Substitutions in a nanobody against a Pantoea AfaD family invasin

Target, an AfaD family invasin from Pantoea (possibly one domain of it): MNNTTAGARLRHFALTGLLLTVAGVAQASPVLQLTTTSGLQAGSVKDGTVLMRGRVSSDDPHGGFRLWCVAHAAGSSSARCVLTGQRHTGNTLRVRLSGEGWYPGPGPEGGMMTVNAERSVVFLIEADGDQDAAADTWAVALSAATTD

Starting nanobody, numbered sequentially like the target: QVQLVESGGGLVQAGGSLRLACIASGRTSGINSSAWFRQAPGKEREFVAAIVWSVGITYYGESVKGRFTISRDNAKNTVYLQMNRLKPEDTAVYFCAAVRRYIIDPDDPNDYDFWGQGTQVTVSS

Here is the predicted structure of the unmutated complex.
């Protein structure tokens, strides 16, 4: 299962010598890639269980990245996602963004940030608290942006 | 198993300074974030400051910004709180907190797993 979502700005720039195209200033959205941890089972899930590993990448110059959940509870940090079961919408699963070198951005909408100019940076999606996870299909919607 | 021990509390006059230390012992590997909280009698626990060890990023409660500084010494497993220009309303028991996971809400006590017993700070008029 591949539940990759990218919600940042993405632009394509093409320059060809035969067409003499006009080059504009372009901003590219980061690319998000997610991989589910193997062997996950429904039932009791402990706080901090790694549910997915992710990679955020950009070829544009940057000082770092910012990640956030597209859908998060009102009044809660955008670094926490509340997932709804795809087979049964009464099922919920709480997860959070995590990983070495990541830290909370300012305010609830700040998400998680890193100061890392490398092309590609790894992050984790972990269980956010001890909870019971129903057997269901789960998808996470994330957005990302580069920072200066 | 992590044990946190606070020190440096005491009685100080308004305008004065104190430096608190929080020493971690036991299985301290992997601690990534530390914080200070405080609680005055009859009041809710209040966030003071937090630090993410790996990147050195710090967070402060509004009532202490510009007066308090959190810092760390990784070699000693110690977190400090420098408190300057102290006011009577800073009087409280100060608690050190820490966690291995990467924090999301630095000001939420529920983001921290390990807690010290507290040290009293009393600021007289």
């Amino acid at each position: 299962m591949n539940n990759t979502t990218a919600g940042a700005r993405l632009r394509h720039f093409a320059l060809t010598g035969l067409l003499l195209t006009v080059a504009g200033v372009a901003q590219a959205s980061p690319v998000l890639q997610l991989t589910t941890t193997s062997g996950l089972q429904a039932g009791s899930v402990k706080d901090g269980t790694v549910l997915m590993r992710g990679r955020v990448s950009s070829d544009d110059p940057h000082g770092g990245f910012r990640l956030w959940c597209v859908a998060h509870a009102a009044g809660s940090s955008s670094a926490r996602c509340v997932l709804t079961g795809q087979r049964h919408t009464g099922n919920t699963l709480r997860v959070r963004l995590s990983g070495e070198g990541w830290y909370p951005g300012p305010g609830p909408e700040g998400g998680m940030m890193t100061v890392n100019a490398e092309r590609s940076v790894v992050f984790l999606i972990e269980a956010d608290g001890d909870q019971d996870a129903a057997a269901d299909t789960w998808a996470v919607a994330l957005s990302a942006a580069t920072t200066d | 198993q992590v044990q946190l021990v606070e020190s440096g509390g005491g009685l100080v006059q308004a305008g004065g300074s104190l430096r608190l230390a929080c020493i971690a012992s036991g299985r301290t590997s992997g601690i990534n974030s530390s914080a200070w909280f405080r609680q005055a009698p009859g009041k809710e626990r209040e966030f003071v400051a937090a630090i993410v060890w790996s990147v050195g990023i710090t967070y402060y409660g509004e009532s202490v910004k510009g007066r308090f500084t959190i810092s760390r010494d990784n070699a000693k497993n110690t977190v400090y709180l420098q408190m300057n220009r102290l006011k009577p309303e800073d009087t409280a028991v100060y608690f050190c907190a820490a966690v291995r996971r990467y924090i999301i809400d630095p000001d939420d006590p529920n983001d921290y797993d390990f807690w010290g017993q507290g040290t009293q700070v009393t600021v007289s008029s």

Every structure and every effect on binding described here is a computational prediction, not a measurement.

Step 1. The substitution is I104E in CDR3 of the binder, where the isoleucine lies against target A79, R80, R96 and M112. Placed in the starting design, I104E shifts predicted binding sharply for the worse. The variant has no reliable pose, so its contacts cannot be read. A glutamate might seem suited to the nearby arginines, but it probably pays a high price for shedding water where a hydrocarbon side chain sat. The starting design remains the template, the best design so far on which the next step builds.

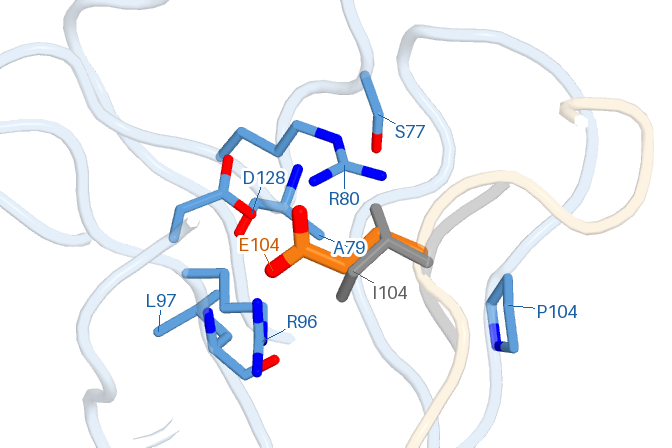
I104E, with the variant laid onto the earlier design's pose, near target A79, R80 and R96; the old side chain is gray, the new one orange and the target's residues blue. Throughout, dashed lines are the polar contacts of just the one model drawn; the text goes by what most predictions agree on, which may be fewer bonds.

Step 2. Y102R and I104T enter CDR3 together. Binder Y102 rests on target S98, G99 and E100 and hydrogen bonds to E100, while I104 lies against target A79, R80, R96 and M112. With this pair, predicted binding improves. The pose shifts: R102 hydrogen bonds to the backbone of target G99 and leans on target Y103, and T104 only grazes target R80 and P104. Binder N32 and V52 now engage target Y103, V55 trades target G101 for V115, and I103 eases off target P104. Binder R101 also moves away from the like charge of target R96. That relief and the closer hold on Y103 may explain the gain, but neither substitution can be credited alone. Both join the template.

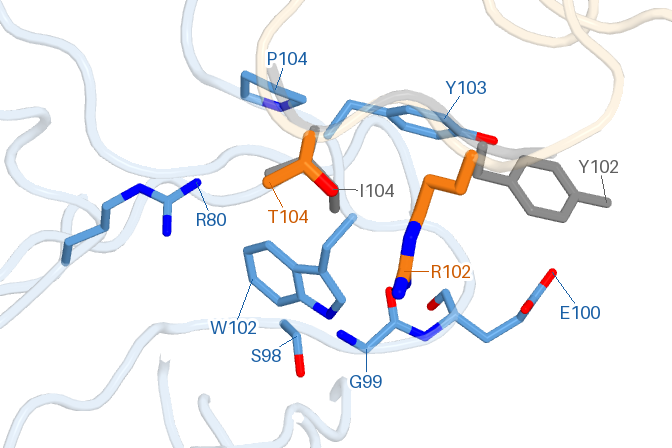
Y102R and I104T, with the old binder laid onto the new pose, near target R80, G99, E100, Y103 and P104.

Step 3. T104L replaces the binder threonine that lightly touches target R80 and P104. The predicted result is a large loss relative to the template, and no dependable pose emerges. Isoleucine was accommodated here in the starting pose, but the shifted pose may leave too little room for leucine, which also branches farther from the backbone. The template keeps T104.

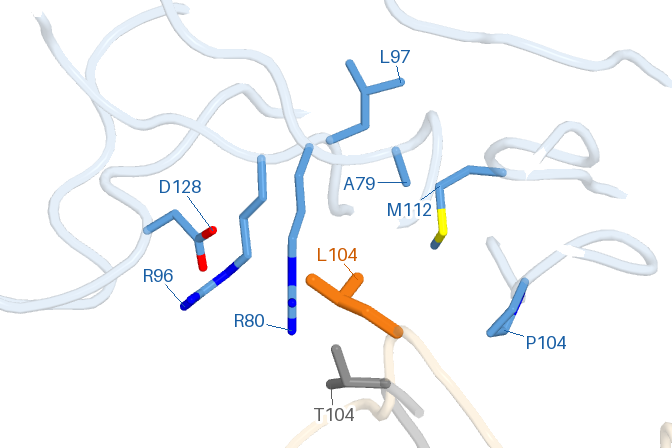
T104L beside target A79, R80, R96, P104 and M112.

Step 4. S33F changes a CDR1 serine that has no lasting contact with the target. The substitution makes the binder stickier toward the target in the prediction. F33 packs against target Y103 and P104, and aromatic rings generally pair well with tyrosine and proline, so the gain plausibly comes from covering this loop. Other contacts rearrange too. Binder S54 takes over from N32 in hydrogen bonding to target Y103, and binder R102 leaves that ring and forms salt bridges with target E100 and E126. F33 is carried forward.

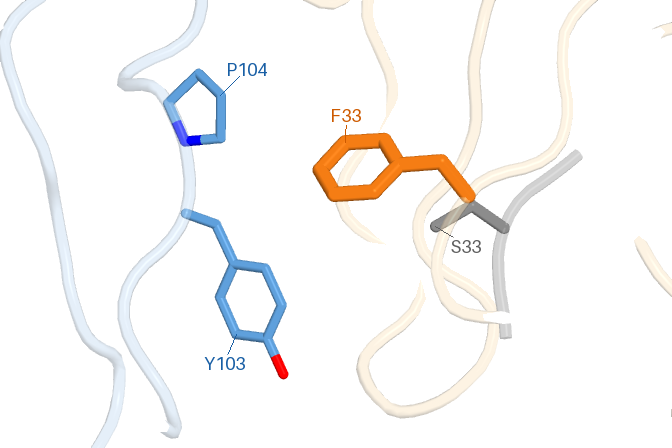
S33F beside target Y103 and P104.

Step 5. T104V swaps the hydroxyl for a methyl group on the binder threonine, which now sits against target R80. The variant shows reduced predicted binding. V104 still lies on R80, but the salt bridge from binder R102 to target E126 disappears. Since valine and threonine are nearly the same shape, the hydroxyl seems to matter, perhaps by suiting the polar surroundings or helping to set the CDR3 conformation. T104 stays.

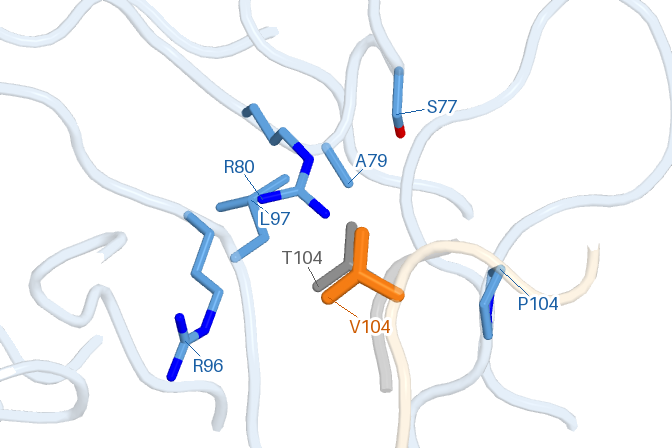
T104V near target A79, R80, R96 and P104.

Step 6. D111E lengthens a CDR3 aspartate that paired with target R80 in the starting design but has no consistent partner in the template. The substitution shifts predicted binding favorably. E111 forms a salt bridge with R80, and no other contacts change. The extra methylene probably lets the same charge span a gap that aspartate no longer crosses. E111 enters the template.

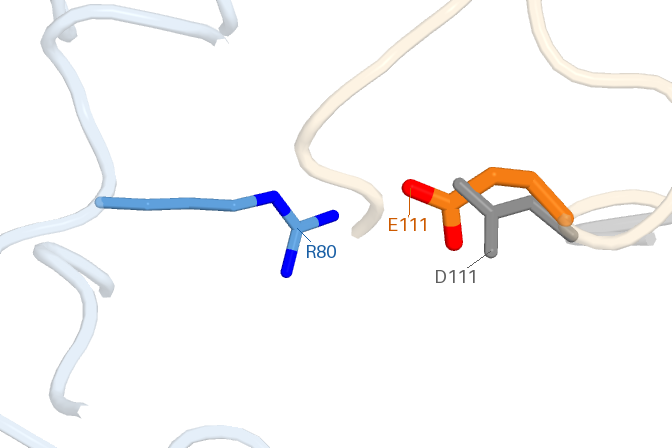
D111E beside target R80.

Step 7. S54K is in CDR2, where the binder serine hydrogen bonds to target Y103. Predicted binding holds at about the same level. K54 only brushes target E100 and Y103, with no salt bridge to the glutamate. The serine's hydrogen bond therefore appears dispensable, or its loss is offset by having a positive charge near E100. The template retains S54.

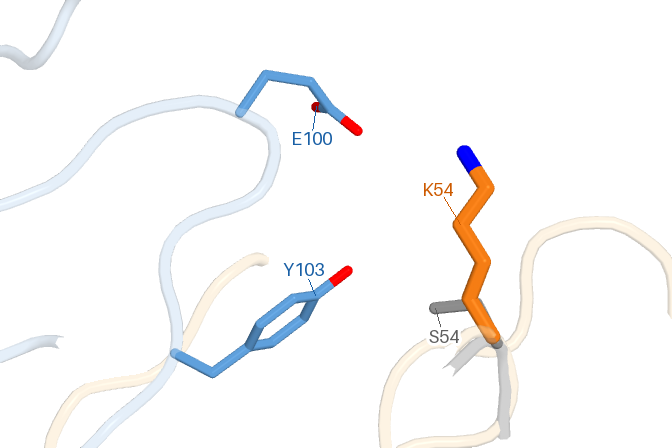
S54K near target E100 and Y103.

Step 8. F33Y adds a hydroxyl to the binder ring that packs against target Y103 and P104. The computed result is approximate parity with the template. Y33 keeps the contact with P104 but no longer packs on Y103, and its hydroxyl finds no steady partner. This suggests that an aromatic ring over the proline is the useful feature, and either residue supplies one. F33 remains.

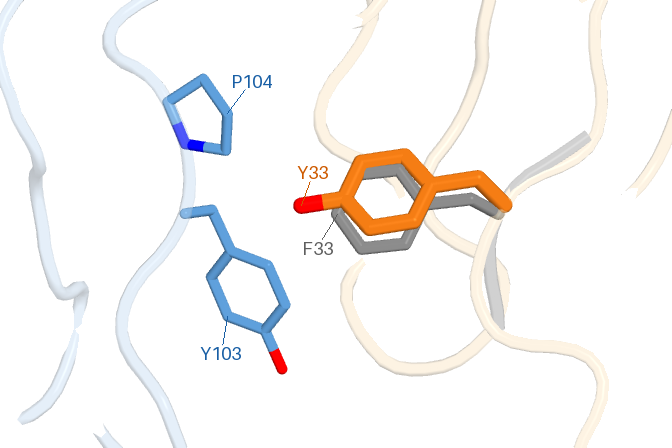
F33Y beside target Y103 and P104.

Step 9. R102T shortens the CDR3 arginine, which at this stage hydrogen bonds to target S98, lies along G99 and forms a salt bridge with E126. The substitution renders the binder less sticky in the prediction. T102 makes only glancing contact with target G99, W102 and M112. Threonine likely lacks both the reach and the charge to serve S98 and E126 together. This supports a role for the arginine in the present pose, though it does not separate the substitutions of step 2. R102 is kept.

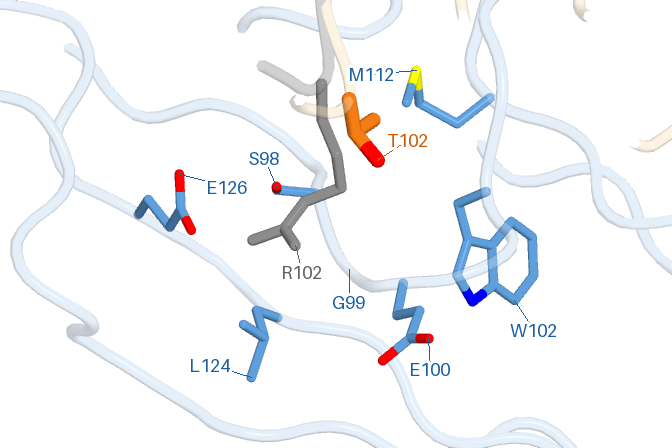
R102T among target S98, G99, W102, M112 and E126.

Step 10. N110D puts a negative charge on a CDR3 position that does not steadily touch the target. The variant shows essentially unchanged predicted binding. D110 finds no partner either. Although it neighbors binder E111, it does not join the pairing with target R80, so added charge seems to help only where it can reach its counterpart. The template is unchanged.

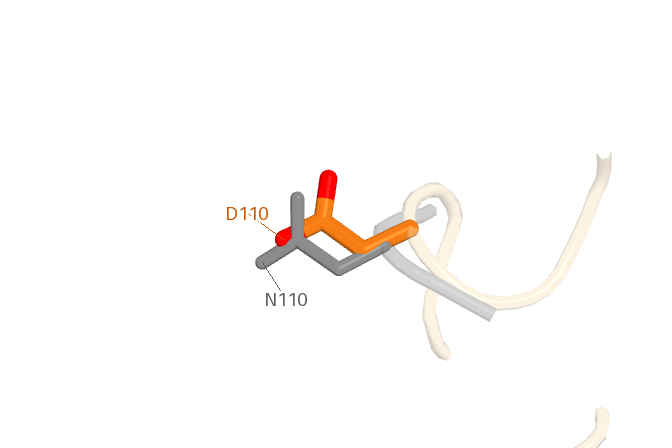
N110D, with no target residue close enough to be drawn.

Step 11. R100K exchanges one basic side chain for another at a CDR3 position with no regular target contact. It leaves predicted binding about where it was. K100 also stays clear of the target, and a swap that preserves charge away from the contact surface presumably has little to disturb. The template keeps R100.

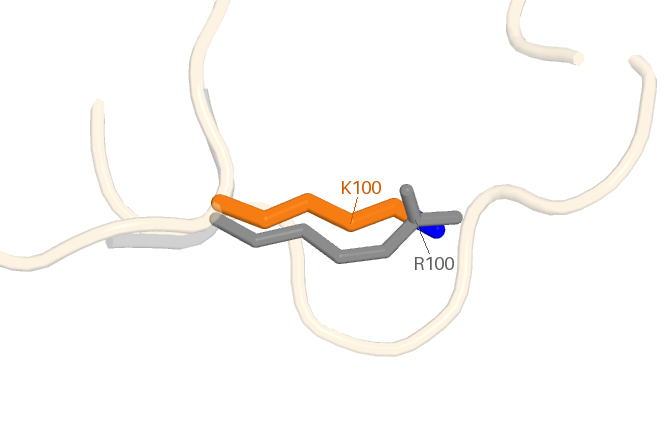
R100K, with no target residue near enough to be shown.

Step 12. D105N and P106W alter adjacent CDR3 residues. Binder D105 forms a salt bridge with target R80, and binder P106 rests on target P104. Under these substitutions, predicted binding worsens greatly. N105 has no stable contact, while W106 still meets target P104. The damage spreads: binder F33 comes off P104, and binder R102 loses target G99 and E126. Neutralizing the aspartate removes a charge pair, and replacing a rigid proline with a bulky tryptophan could reshape the loop, but their shares of the loss cannot be separated. Neither is adopted.

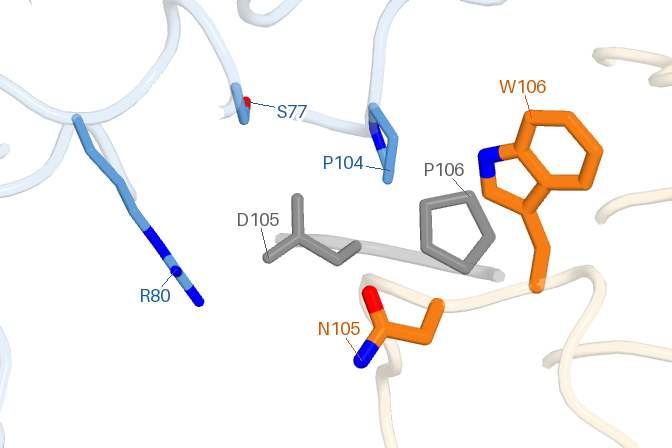
D105N and P106W near target S77, R80 and P104.

Step 13. S54K and R100K are combined, replacing the binder serine that hydrogen bonds to target Y103 and an arginine that is out of contact. The predicted result is roughly level with the template. K54 skims Y103, and K100 has no steady partner. Each substitution was neutral alone, and the pair shows no sign of cooperating. The template stands.

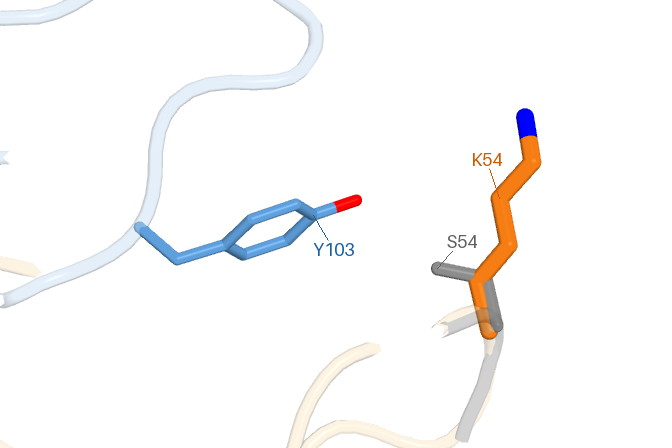
S54K beside target Y103, in the variant that also carries R100K.

Step 14. S54K is paired with N110D, so the binder serine bonded to target Y103 changes along with an asparagine that has no target partner. In the prediction, the binder is no more or less sticky to any clear degree. K54 again touches Y103 only lightly, and D110 remains unengaged. The result strengthens the inference that the hydrogen bond from position 54 is optional. Neither substitution is carried forward.

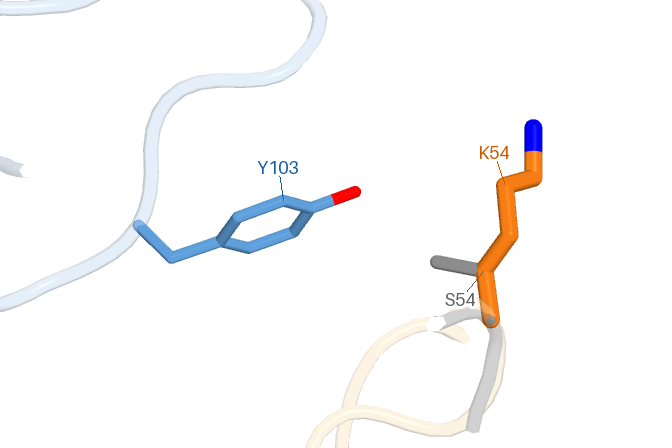
S54K beside target Y103, in the variant that also carries N110D.

Step 15. V52F enlarges a CDR2 valine that sits against target Y103. The variant shows greatly reduced predicted binding. F52 reaches target G101 as well as Y103, but binder F33, S54 and V55 all lose their contacts with Y103. The larger ring probably crowds the tyrosine out of the seat these residues form together. Phenylalanine filled unused space at position 33, whereas here the space appears to be taken already. V52 stays.

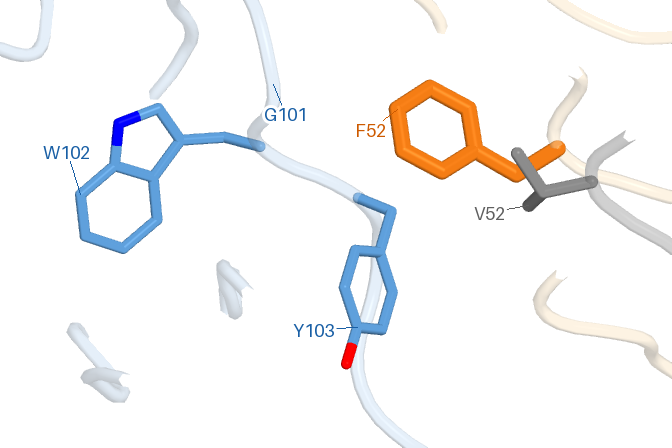
V52F beside target G101, W102 and Y103.

Step 16. I103S and T104D change CDR3 together. Binder I103 lies at the fringe of target P104 and M112, and binder T104 lies against target R80. The pair shifts predicted binding strongly for the worse. S103 just reaches target P104, and D104 forms a salt bridge with target R96. Meanwhile binder F33 loses target P104, I57 loses target P106, and R102 loses its hydrogen bond to target S98. The new charge pair may come at the cost of the wider fit. That would agree with the poor showing of glutamate at 104, but the loss of the isoleucine at 103 could also be responsible. The template takes neither.

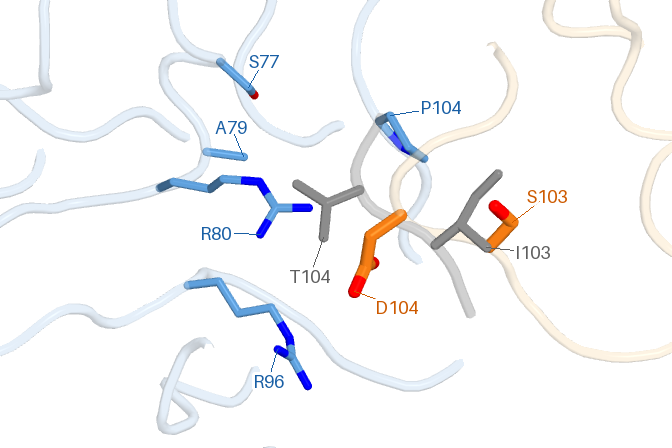
I103S and T104D near target R80, R96 and P104.

Step 17. I31L replaces a CDR1 isoleucine that makes no sustained contact with the target. Predicted binding holds about steady. L31 stays off the target too, so exchanging these hydrophobic isomers appears to matter little to the interface. The template retains I31.

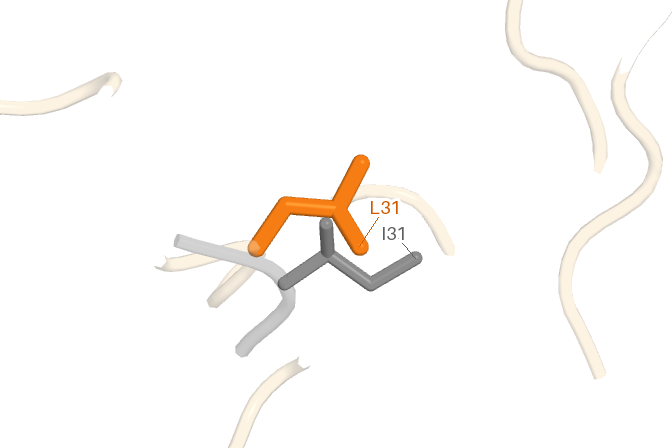
I31L, with no target residue close enough to be drawn.

The best design overall is the template from step 6, carrying S33F, Y102R, I104T and D111E. Its predicted binding is far better than that of the starting design, and its interface is modelled with confidence.

Final sequence: QVQLVESGGGLVQAGGSLRLACIASGRTSGINFSAWFRQAPGKEREFVAAIVWSVGITYYGESVKGRFTISRDNAKNTVYLQMNRLKPEDTAVYFCAAVRRRITDPDDPNEYDFWGQGTQVTVSS

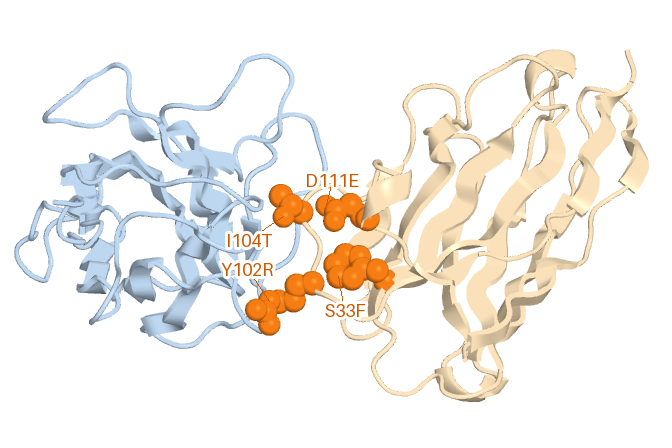
The whole final complex, with the target pale blue, the binder pale orange and the side chains that differ from the start as orange spheres.

The predictions favor a binder that wraps the target loop bearing Y103, P104 and P106 in closely fitted, mostly nonpolar side chains. An aromatic ring at binder position 33, phenylalanine or tyrosine, covers target P104, and a compact valine at 52 leaves room for target Y103. Binder V55, I57, Y59 and P106 complete this surface, with Y59 also hydrogen bonding to the backbone of target P104, although none of these is varied on its own.

On the neighboring strands, the predictions favor charges with the right reach. Arginine at binder 102 serves target S98 and E126, while aspartate at 105 and glutamate at 111 pair with target R80. Against that same arginine, binder position 104 does best with threonine, which is small, polar and uncharged.

The predictions argue against a bulky ring at binder 52, a short side chain such as threonine at 102, leucine, valine or an acidic residue at 104, and replacing D105 and P106 together with asparagine and tryptophan. Binder positions 31, 54, 100 and 110 tolerate the substitutions tried but show no predicted gain from them.